# Side-chain replacements in a minibinder against a Mycobacteroides YbaB/EbfC family DNA-binding protein

Target sequence: MKGLPKQQLDGLSALLNVAYEYAEKVDNYSASSLEDEPIQVSINGKGKITNCEMRQGLQRELTATELSEAFTDAIDGMSRRAEVECIEMLDEMRKQSQAIASKFEHSAEYGSALASLGGFKTAGG

Starting binder, 67 residues: MRRELEKKFQEGKEALKESAKENGEVDLDAIVSAMSALTDLYESSDDDDFSPSDLVEKFISMIESLK

This is the structural model for those sequences.
Amino acid sequence: MKGLPKQQLDGLSALLNVAYEYAEKVDNYSASSLEDEPIQVSINGKGKITNCEMRQGLQRELTATELSEAFTDAIDGMSRRAEVECIEMLDEMRKQSQAIASKFEHSAEYGSALASLGGFKTAGG
Amino acid sequence: MRRELEKKFQEGKEALKESAKENGEVDLDAIVSAMSALTDLYESSDDDDFSPSDLVEKFISMIESLK
């Protein structure tokens, strides 16, 4: 079914290409602790730990409580770093998407549809 | 928190589909506005179960539903 004008289909394809590009960037994202950290953590763009290693002998240097805190700190630190960096990728995706929408919005008659979406909770009901 | 984001995503997706059906054209600015709103909500929520990767997947799903 092809009811959409070619210009609109081209715009959708351009937005989708941007989204796929950033999906790939996030999927390929990986961050790892510095090599001199006592607990080394690697994390991916979905926030999942892909590696977690403890320096040899650390369990003899720390109490159980201290070791638990060290793991938590290492994991939280890498999780925050990964989140910040992935949020920056989302911001870049948003900027490219805005440029695409502006480029393909020569159909002036739909300029008011943005206002309708903003009130959609009441109007679309 | 995750529930709120999912709800907003579904509302935006349905609004975009309904508009496309009524007008015969997709409003690209509306898609970008929905994405921006979802990103802003995510950034303010500090959600524990919803990742930046999940947002990109939702955005892809939203666009694909309109093709």
């Amino acid at each position: 079914m092809k009811g959409l004008p070619k210009q609109q289909l081209d715009g959708l394809s351009a937005l989708l290409n941007v989204a796929y590009e950033y999906a790939e960037k996030v999927d390929n994202y990986s961050a790892s602790s510095l090599e001199d950290e006592p607990i080394q953590v690697s994390i991916n763009g979905k926030g999942k730990i892909t590696n977690c290693e403890m320096r040899q002998g650390l369990q003899r240097e720390l109490t159980a409580t201290e070791l638990s805190e060290a793991f938590t700190d290492a994991i939280d630190g890498m999780s925050r770093r990964a989140e910040v960096e992935c949020i920056e990728m989302l911001d870049e995706m948003r900027k490219q998407s805005q440029a695409i929408a502006s480029k393909f919005e020569h159909s002036a008659e739909y300029g008011s549809a943005l206002a309708s979406l903003g009130g959609f909770k009441t109007a679309g009901g | 928190m995750r529930r709120e984001l999912e709800k907003k995503f579904q509302e935006g997706k349905e609004a975009l589909k309904e508009s496309a059906k009524e007008n015969g054209e997709v409003d690209l600015d509306a898609i970008v506005s929905a994405m921006s709103a979802l990103t802003d909500l995510y950034e303010s929520s500090d959600d524990d179960d919803f990742s930046p990767s999940d947002l990109v997947e939702k955005f892809i799903s939203m666009i694909e539903s309109l093709k």

The site on this YbaB/EbfC protein was mostly helical. In the starting model, the binder's second and third helices and adjoining loops covered a hydrophobic surface that included target Leu12, Leu15, Leu16, Ala19, Leu90 and Met93, with charged residues such as Lys46, Arg94 and Glu105 around it.

All structures and effects described here were computed from models of the interface, and none was measured. Each candidate was built from and compared with the reference, meaning the best design up to that point. Replacements were always in the binder.

## Phenylalanine 59 to aspartate

Aspartate at position 59 was predicted to weaken binding greatly. Phe59, on the third helix, had rested against target Ala19 and Met93, whereas the candidate could not be placed reliably. Burying a short, charged side chain where an aromatic ring had been was probably too costly.

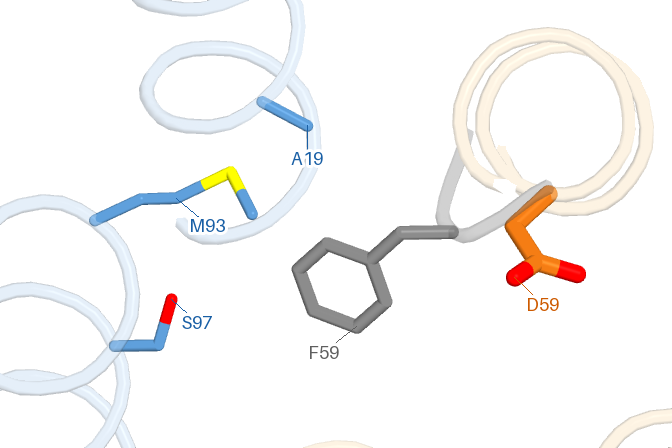
Phenylalanine 59 to aspartate, overlaid on the earlier pose near target Ala19 and Met93, with the old side chain gray, the new one orange and target residues blue. Here and below, any dashes link polar atoms that lie close in one sampled model; the text goes by what most predictions agree on, which may be fewer bonds.

## Valine 26 to asparagine

Predicted affinity fell steeply with asparagine here. Binder Val26 sat in the loop before the second helix and touched target Leu4 and Leu12. No trustworthy complex emerged for Asn26, whose polar amide was presumably a poor partner for leucines.

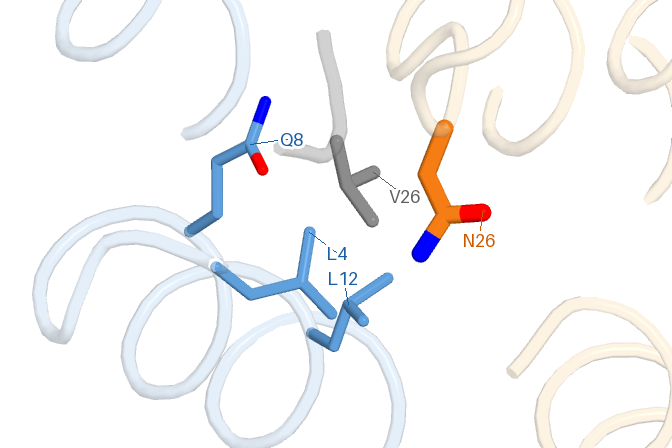
Valine 26 to asparagine, with target Leu4, Gln8 and Leu12.

## Glutamate 25 to isoleucine and isoleucine 63 to tryptophan

The calculation strongly disfavored this pair and left its position on the target uncertain. Glu25, in the loop, had only grazed the target, while Ile63 on the third helix had nestled against target Leu12, Leu15 and Leu16. Tryptophan may have been too bulky there, although neither replacement was tested alone.

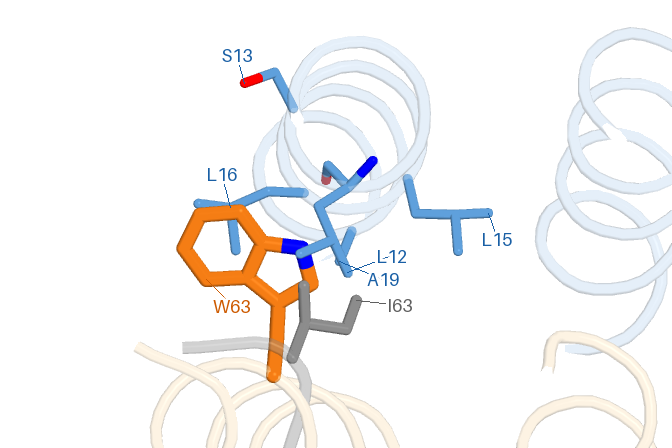
Isoleucine 63 to tryptophan, overlaid on the earlier pose near target Leu12, Leu15 and Leu16.

## Valine 26 to methionine and glutamate 64 to valine

Predicted binding was greatly reduced, with no dependable model of the complex. Methionine kept binder position 26 hydrophobic but changed its shape beside target Leu4 and Leu12. On the third helix, Glu64 had touched target Leu16 and hydrogen-bonded to Tyr20, a bond valine's side chain cannot make. Either replacement could have been responsible.

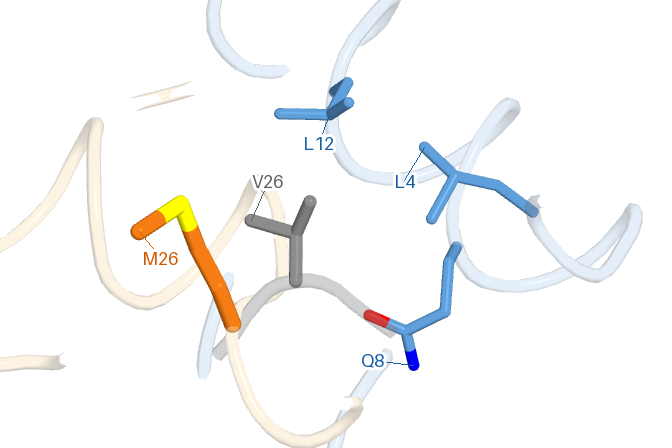
Valine 26 to methionine, overlaid on the earlier pose near target Leu4, Gln8 and Leu12.

## Aspartate 29 to methionine and glutamate 57 to serine

Together these were predicted to strengthen binding, and the candidate became the reference. Asp29, on the second helix, had hardly reached target Ala101, Ser102 and Glu105, whereas Met29 lay against Ala101. Position 57, on the third helix, had no lasting target contact before or after. Added nonpolar contact and less negative charge near Glu105 were plausible reasons, but the contributions were never separated.

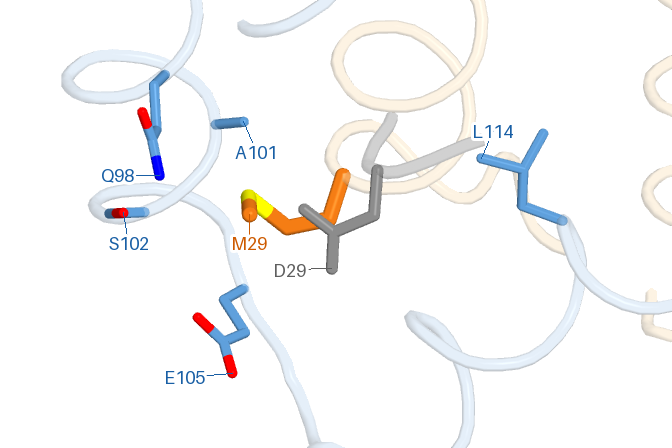
Aspartate 29 to methionine, with target Ala101, Ser102 and Glu105.

## Serine 36 to methionine, proline 52 to lysine and valine 56 to lysine

This combination was heavily disfavored by the calculation, which found no convincing placement. Ser36, on the second helix, had skimmed target Arg94. On the third helix, Pro52 had contacted target Cys86 and Leu90, and Val56 had contacted Ala23 and Met93. Charges thus replaced small nonpolar side chains, but no single cause could be assigned.

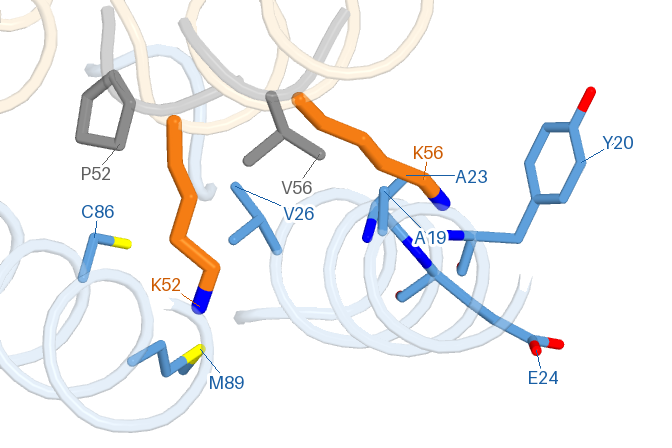
Proline 52 to lysine and valine 56 to lysine, overlaid on the earlier pose near target Ala23, Glu24 and Cys86.

## Glutamate 25 to threonine

Predicted binding was essentially unchanged, so the reference stayed. In the reference, Glu25 touched and hydrogen-bonded to target Gln8. Thr25 kept the contact without the bond, and binder Asp27 came near the similarly charged target Glu105. The hydrogen bond apparently mattered little.

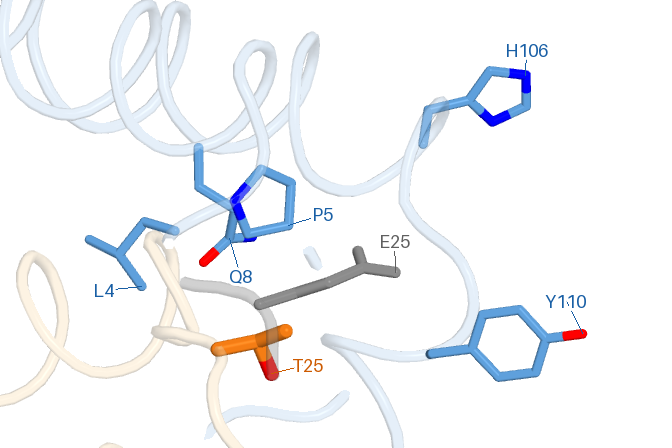
Glutamate 25 to threonine, with target Leu4, Gln8 and Tyr110.

## Serine 36 to methionine

With this replacement alone, predicted affinity fell sharply. Met36 leaned on target Arg94, which serine had scarcely reached. That added contact did not explain the loss.

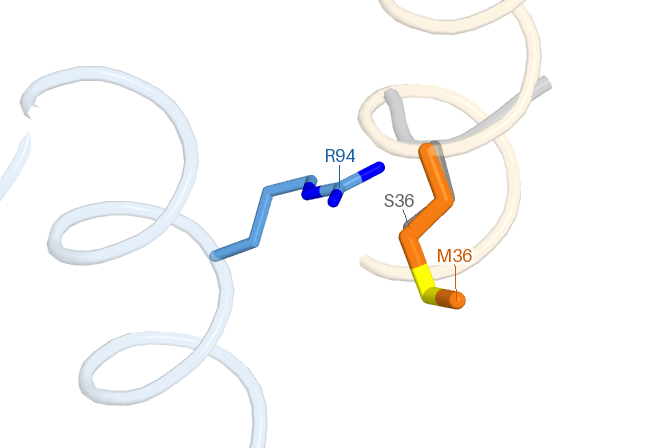
Serine 36 to methionine, with target Arg94.

## Proline 52 to lysine

Lysine at position 52 was predicted to weaken binding substantially. It kept proline's contact with target Cys86 and formed a salt bridge with Glu83, but no longer touched Leu90. Proline often suits the beginning of a helix, so its shape may have been worth more than the new charge pair.

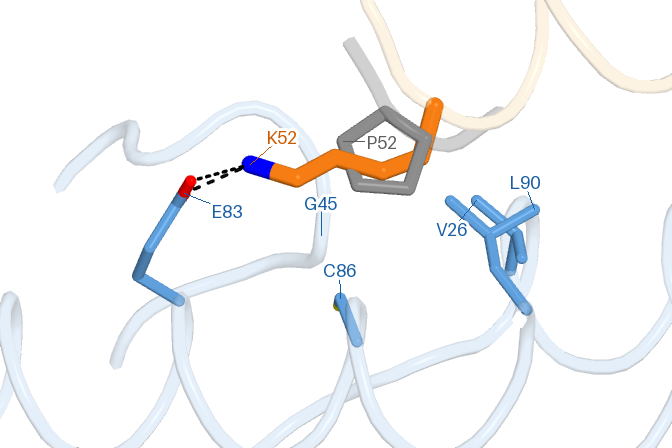
Proline 52 to lysine, with target Glu83, Cys86 and Leu90.

## Glutamate 43 to lysine

The calculation was indifferent to this charge reversal on the second helix, and it was not kept. Like glutamate, Lys43 touched target Ile87. It gained a salt bridge with target Asp91 but sat near the positive Arg94, so attraction and repulsion may have cancelled. Binder Met29 also picked up contact with target Glu105.

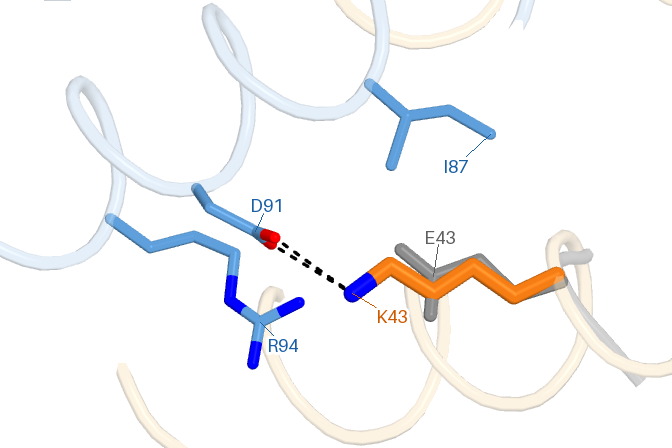
Glutamate 43 to lysine, with target Ile87, Asp91 and Arg94.

## Aspartate 27 to asparagine and leucine 41 to methionine

These conservative replacements left predicted affinity about level, and the reference stood. In the loop, binder Asn27 touched target Tyr110 as aspartate had, while position 41 on the second helix still made no consistent target contact. Binder Ile31 lost contact with target Leu15, with little net effect.

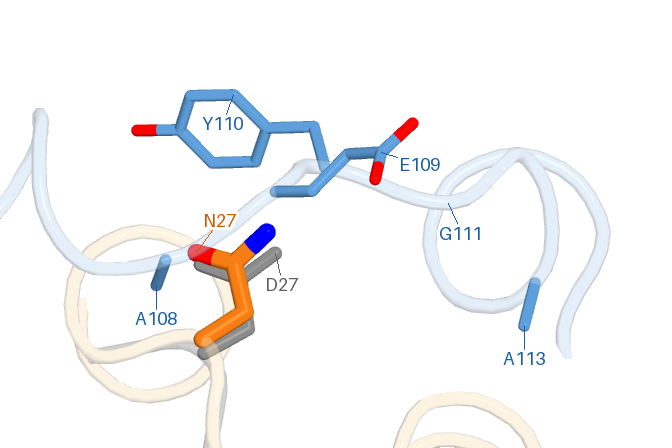
Aspartate 27 to asparagine, with target Glu109 and Tyr110.

## Serine 36 to methionine, glutamate 43 to lysine and valine 56 to lysine

Predicted binding improved, and all three replacements were carried into a new reference. The binder shifted on the target. Met36 now lay across target Leu90, Met93 and Arg94, while Lys43 left Ile87 and only brushed Tyr22 and Leu90. Lys56 gave up valine's contact with target Met93, ran along Tyr20, Ala23 and Glu24, and formed salt bridges with target Glu24 and Asp27.

Elsewhere, binder Met35 gained target Leu15 and Ala19, and binder Thr39 gained Tyr22. Binder Pro52 left target Cys86 and Leu90, and binder Val32 left Gln98. Met36 alone had been strongly disfavored and Lys43 alone neutral, so the gain seemed to depend on the combination and its new pose. Lys56 was never tested alone.

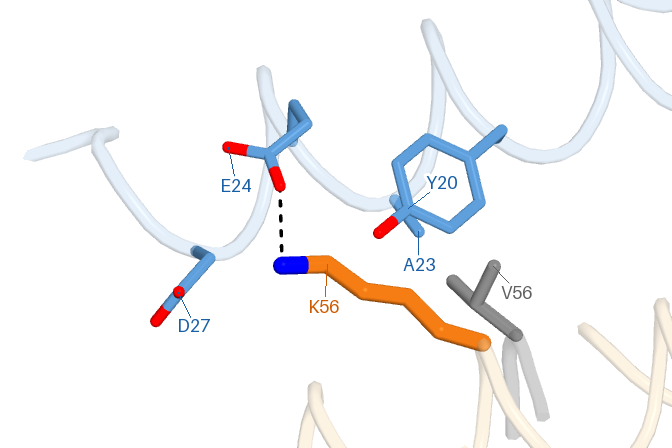
Valine 56 to lysine, with the old binder overlaid on the new pose near target Tyr20, Ala23, Glu24 and Asp27.

## Threonine 39 to alanine

Alanine at position 39 was favored by the calculation, making this candidate the reference. Thr39, on the second helix, had touched target Tyr22 and Leu90, and Ala39 kept only Tyr22. A hydrogen bond between binder Ser45 and target Lys46 also disappeared. These losses did not explain the gain, though alanine's smaller size and greater helix preference might have helped.

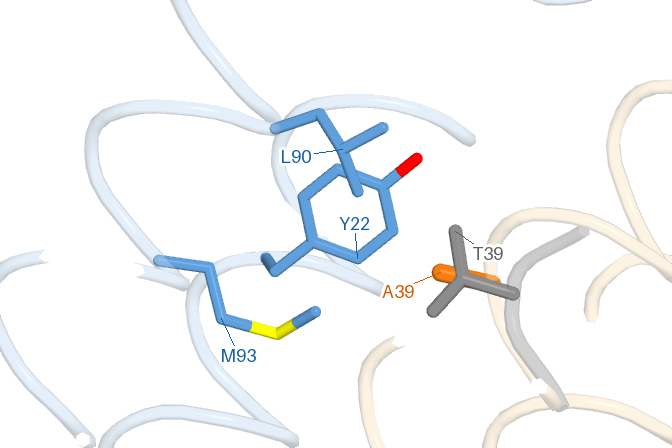
Threonine 39 to alanine, with target Tyr22, Leu90 and Met93.

## Proline 52 to lysine, on the alanine 39 reference

Predicted affinity dropped a long way. Pro52 had rested on target Asp27, whereas Lys52 touched Tyr20 and Ala23 and formed salt bridges with target Glu24 and Asp27. The binder moved, bringing its Tyr42 onto target Ala23 and Asp27, but losing backbone hydrogen bonds from its Val26 to target Gln8 and its Asp46 to target Lys46. Again, new salt bridges apparently could not make up for removing proline.

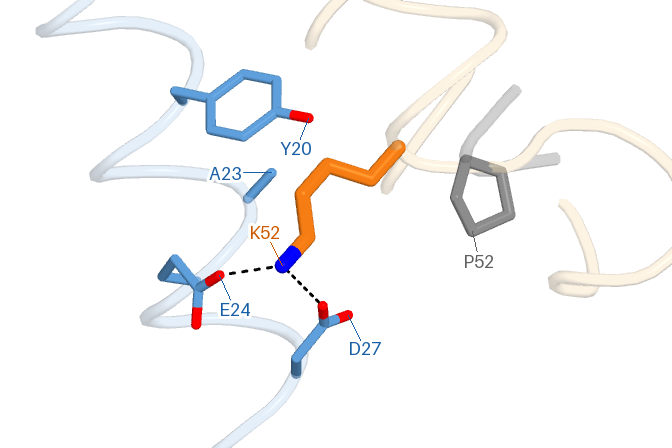
Proline 52 to lysine, with the old binder overlaid on the new pose near target Tyr20, Ala23, Glu24 and Asp27.

## Glutamate 25 to threonine, alanine 34 to threonine and phenylalanine 59 to alanine

This set was predicted to weaken binding severely, and its pose was unresolved. Glu25 had been marginal and Ala34, on the second helix, had no regular target contact, but Phe59 had covered target Ala19, Ala23 and Met93. Since Thr25 had been tolerated earlier, losing the ring was the likeliest cause, though not an isolated one.

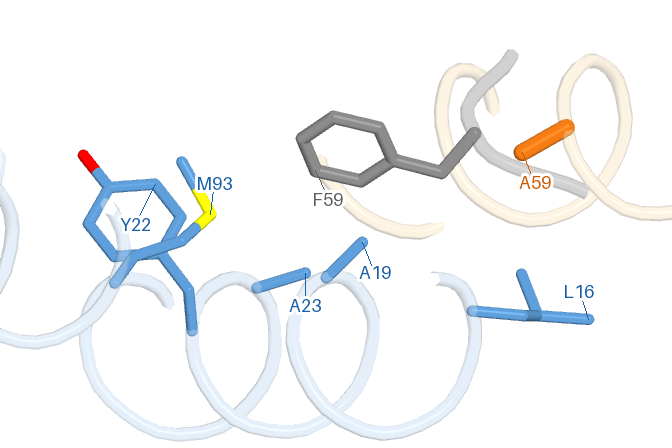
Phenylalanine 59 to alanine, overlaid on the earlier pose near target Ala19, Ala23 and Met93.

## Methionine 35 to leucine, proline 52 to lysine and leucine 55 to phenylalanine

Predicted binding was much reduced. On the second helix, Leu35 kept methionine's contacts with target Ala19 and Met93 but missed Leu15. Lys52 paired with target Glu24 and Asp27, and on the third helix Phe55 added Ala19 to leucine's contacts with Tyr22 and Ala23. Despite some new packing elsewhere, binder Asp46 and Phe50 lost their backbone hydrogen bonds to target Lys46. Lys52 alone had been strongly disfavored, so the other replacements could not be judged.

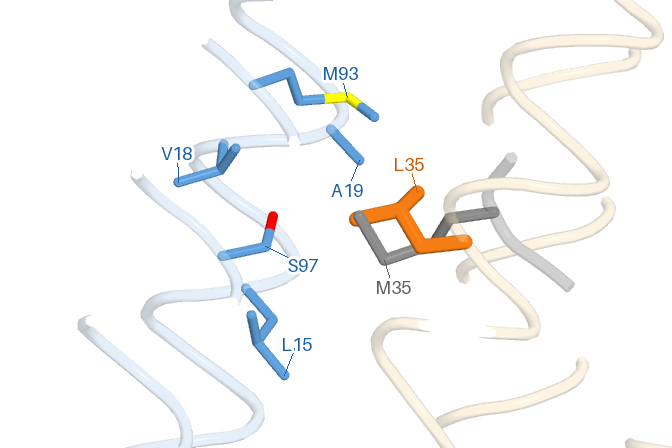
Methionine 35 to leucine, with target Leu15, Ala19 and Met93.

## Aspartate 27 to histidine, leucine 55 to phenylalanine and glutamate 64 to isoleucine

The calculation disfavored this candidate by a wide margin. His27 turned an unfavorable approach to target Glu105 into a hydrogen bond, Phe55 traded target Tyr22 for Ala19, and Ile64 lost glutamate's faint contact with target Leu16. Binder Asp46 and Asp47 also lost their hold on target Lys46. Both Phe55 candidates showed that loss, but so did Lys52 alone, leaving the ring's role uncertain.

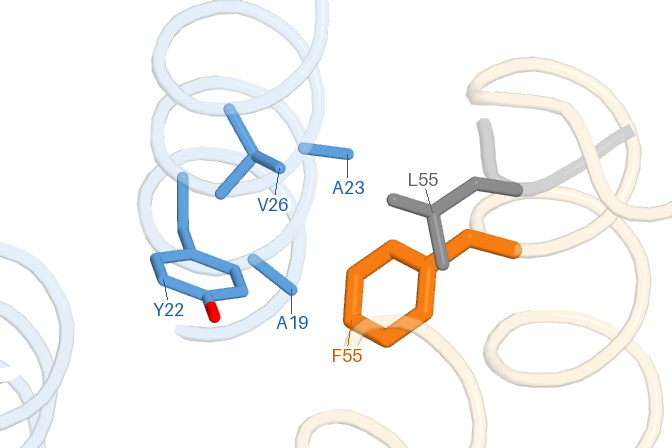
Leucine 55 to phenylalanine, with target Ala19, Tyr22 and Ala23.

## Serine 44 to leucine and phenylalanine 59 to alanine

Predicted affinity fell markedly, and no credible binding arrangement was found. Ser44, on the second helix, had made no persistent target contact. Alanine's methyl group could hardly replace Phe59 over target Ala19, Ala23 and Met93, which again made the missing ring the main suspect.

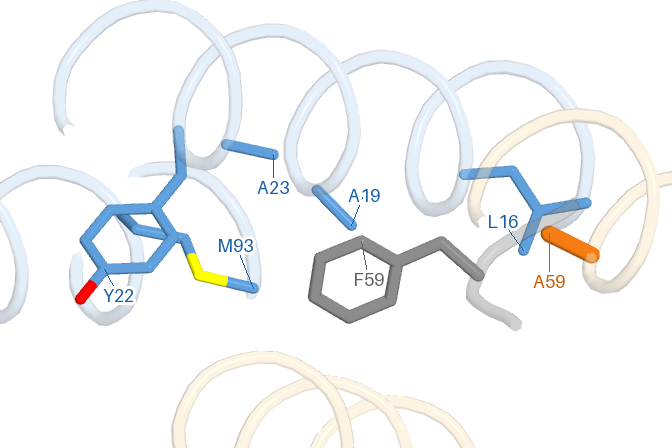
Phenylalanine 59 to alanine, with target Ala19, Ala23 and Met93.

## The resulting design and what the target wants

The best design was the candidate that introduced Ala39. It carried aspartate 29 to methionine, serine 36 to methionine, threonine 39 to alanine, glutamate 43 to lysine, valine 56 to lysine and glutamate 57 to serine. Its interface was modelled with confidence, and its predicted binding was far better than the starting binder's.

Final binder: MRRELEKKFQEGKEALKESAKENGEVDLMAIVSAMMALADLYKSSDDDDFSPSDLKSKFISMIESLK

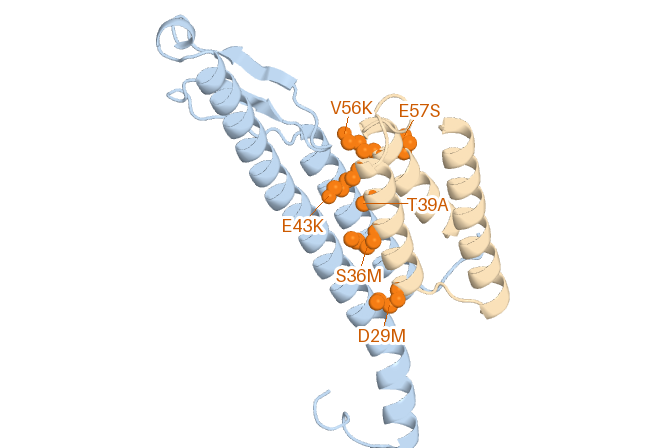
The final complex, with the target pale blue, the binder pale orange and side chains that differ from the start as orange spheres.

The predictions favored a closely fitted hydrophobic center. Binder Phe59 and Met35 covered target Ala19 and Met93, while binder Val26, Leu28, Ile31 and Ile63 gathered around target Leu12 and Leu15. Small Ala39 was preferred to threonine beside target Tyr22, and Met29, introduced with Ser57, supplied nonpolar contact with target Ala101.

Around that center, the favored pose placed binder Lys56 against target Glu24 and Asp27, and the backbone of the binder's 45–50 loop against target Lys46. Met36 over target Leu90 and Met93 was favored only together with Lys43 and Lys56.

The calculations argued against a small or charged residue at binder position 59, asparagine at 26 and lysine at 52, where proline was consistently preferred. Less conclusively, they discouraged larger aromatic side chains at 55 and 63. An added salt bridge was not enough to raise predicted affinity, especially when existing packing or backbone hydrogen bonds were lost.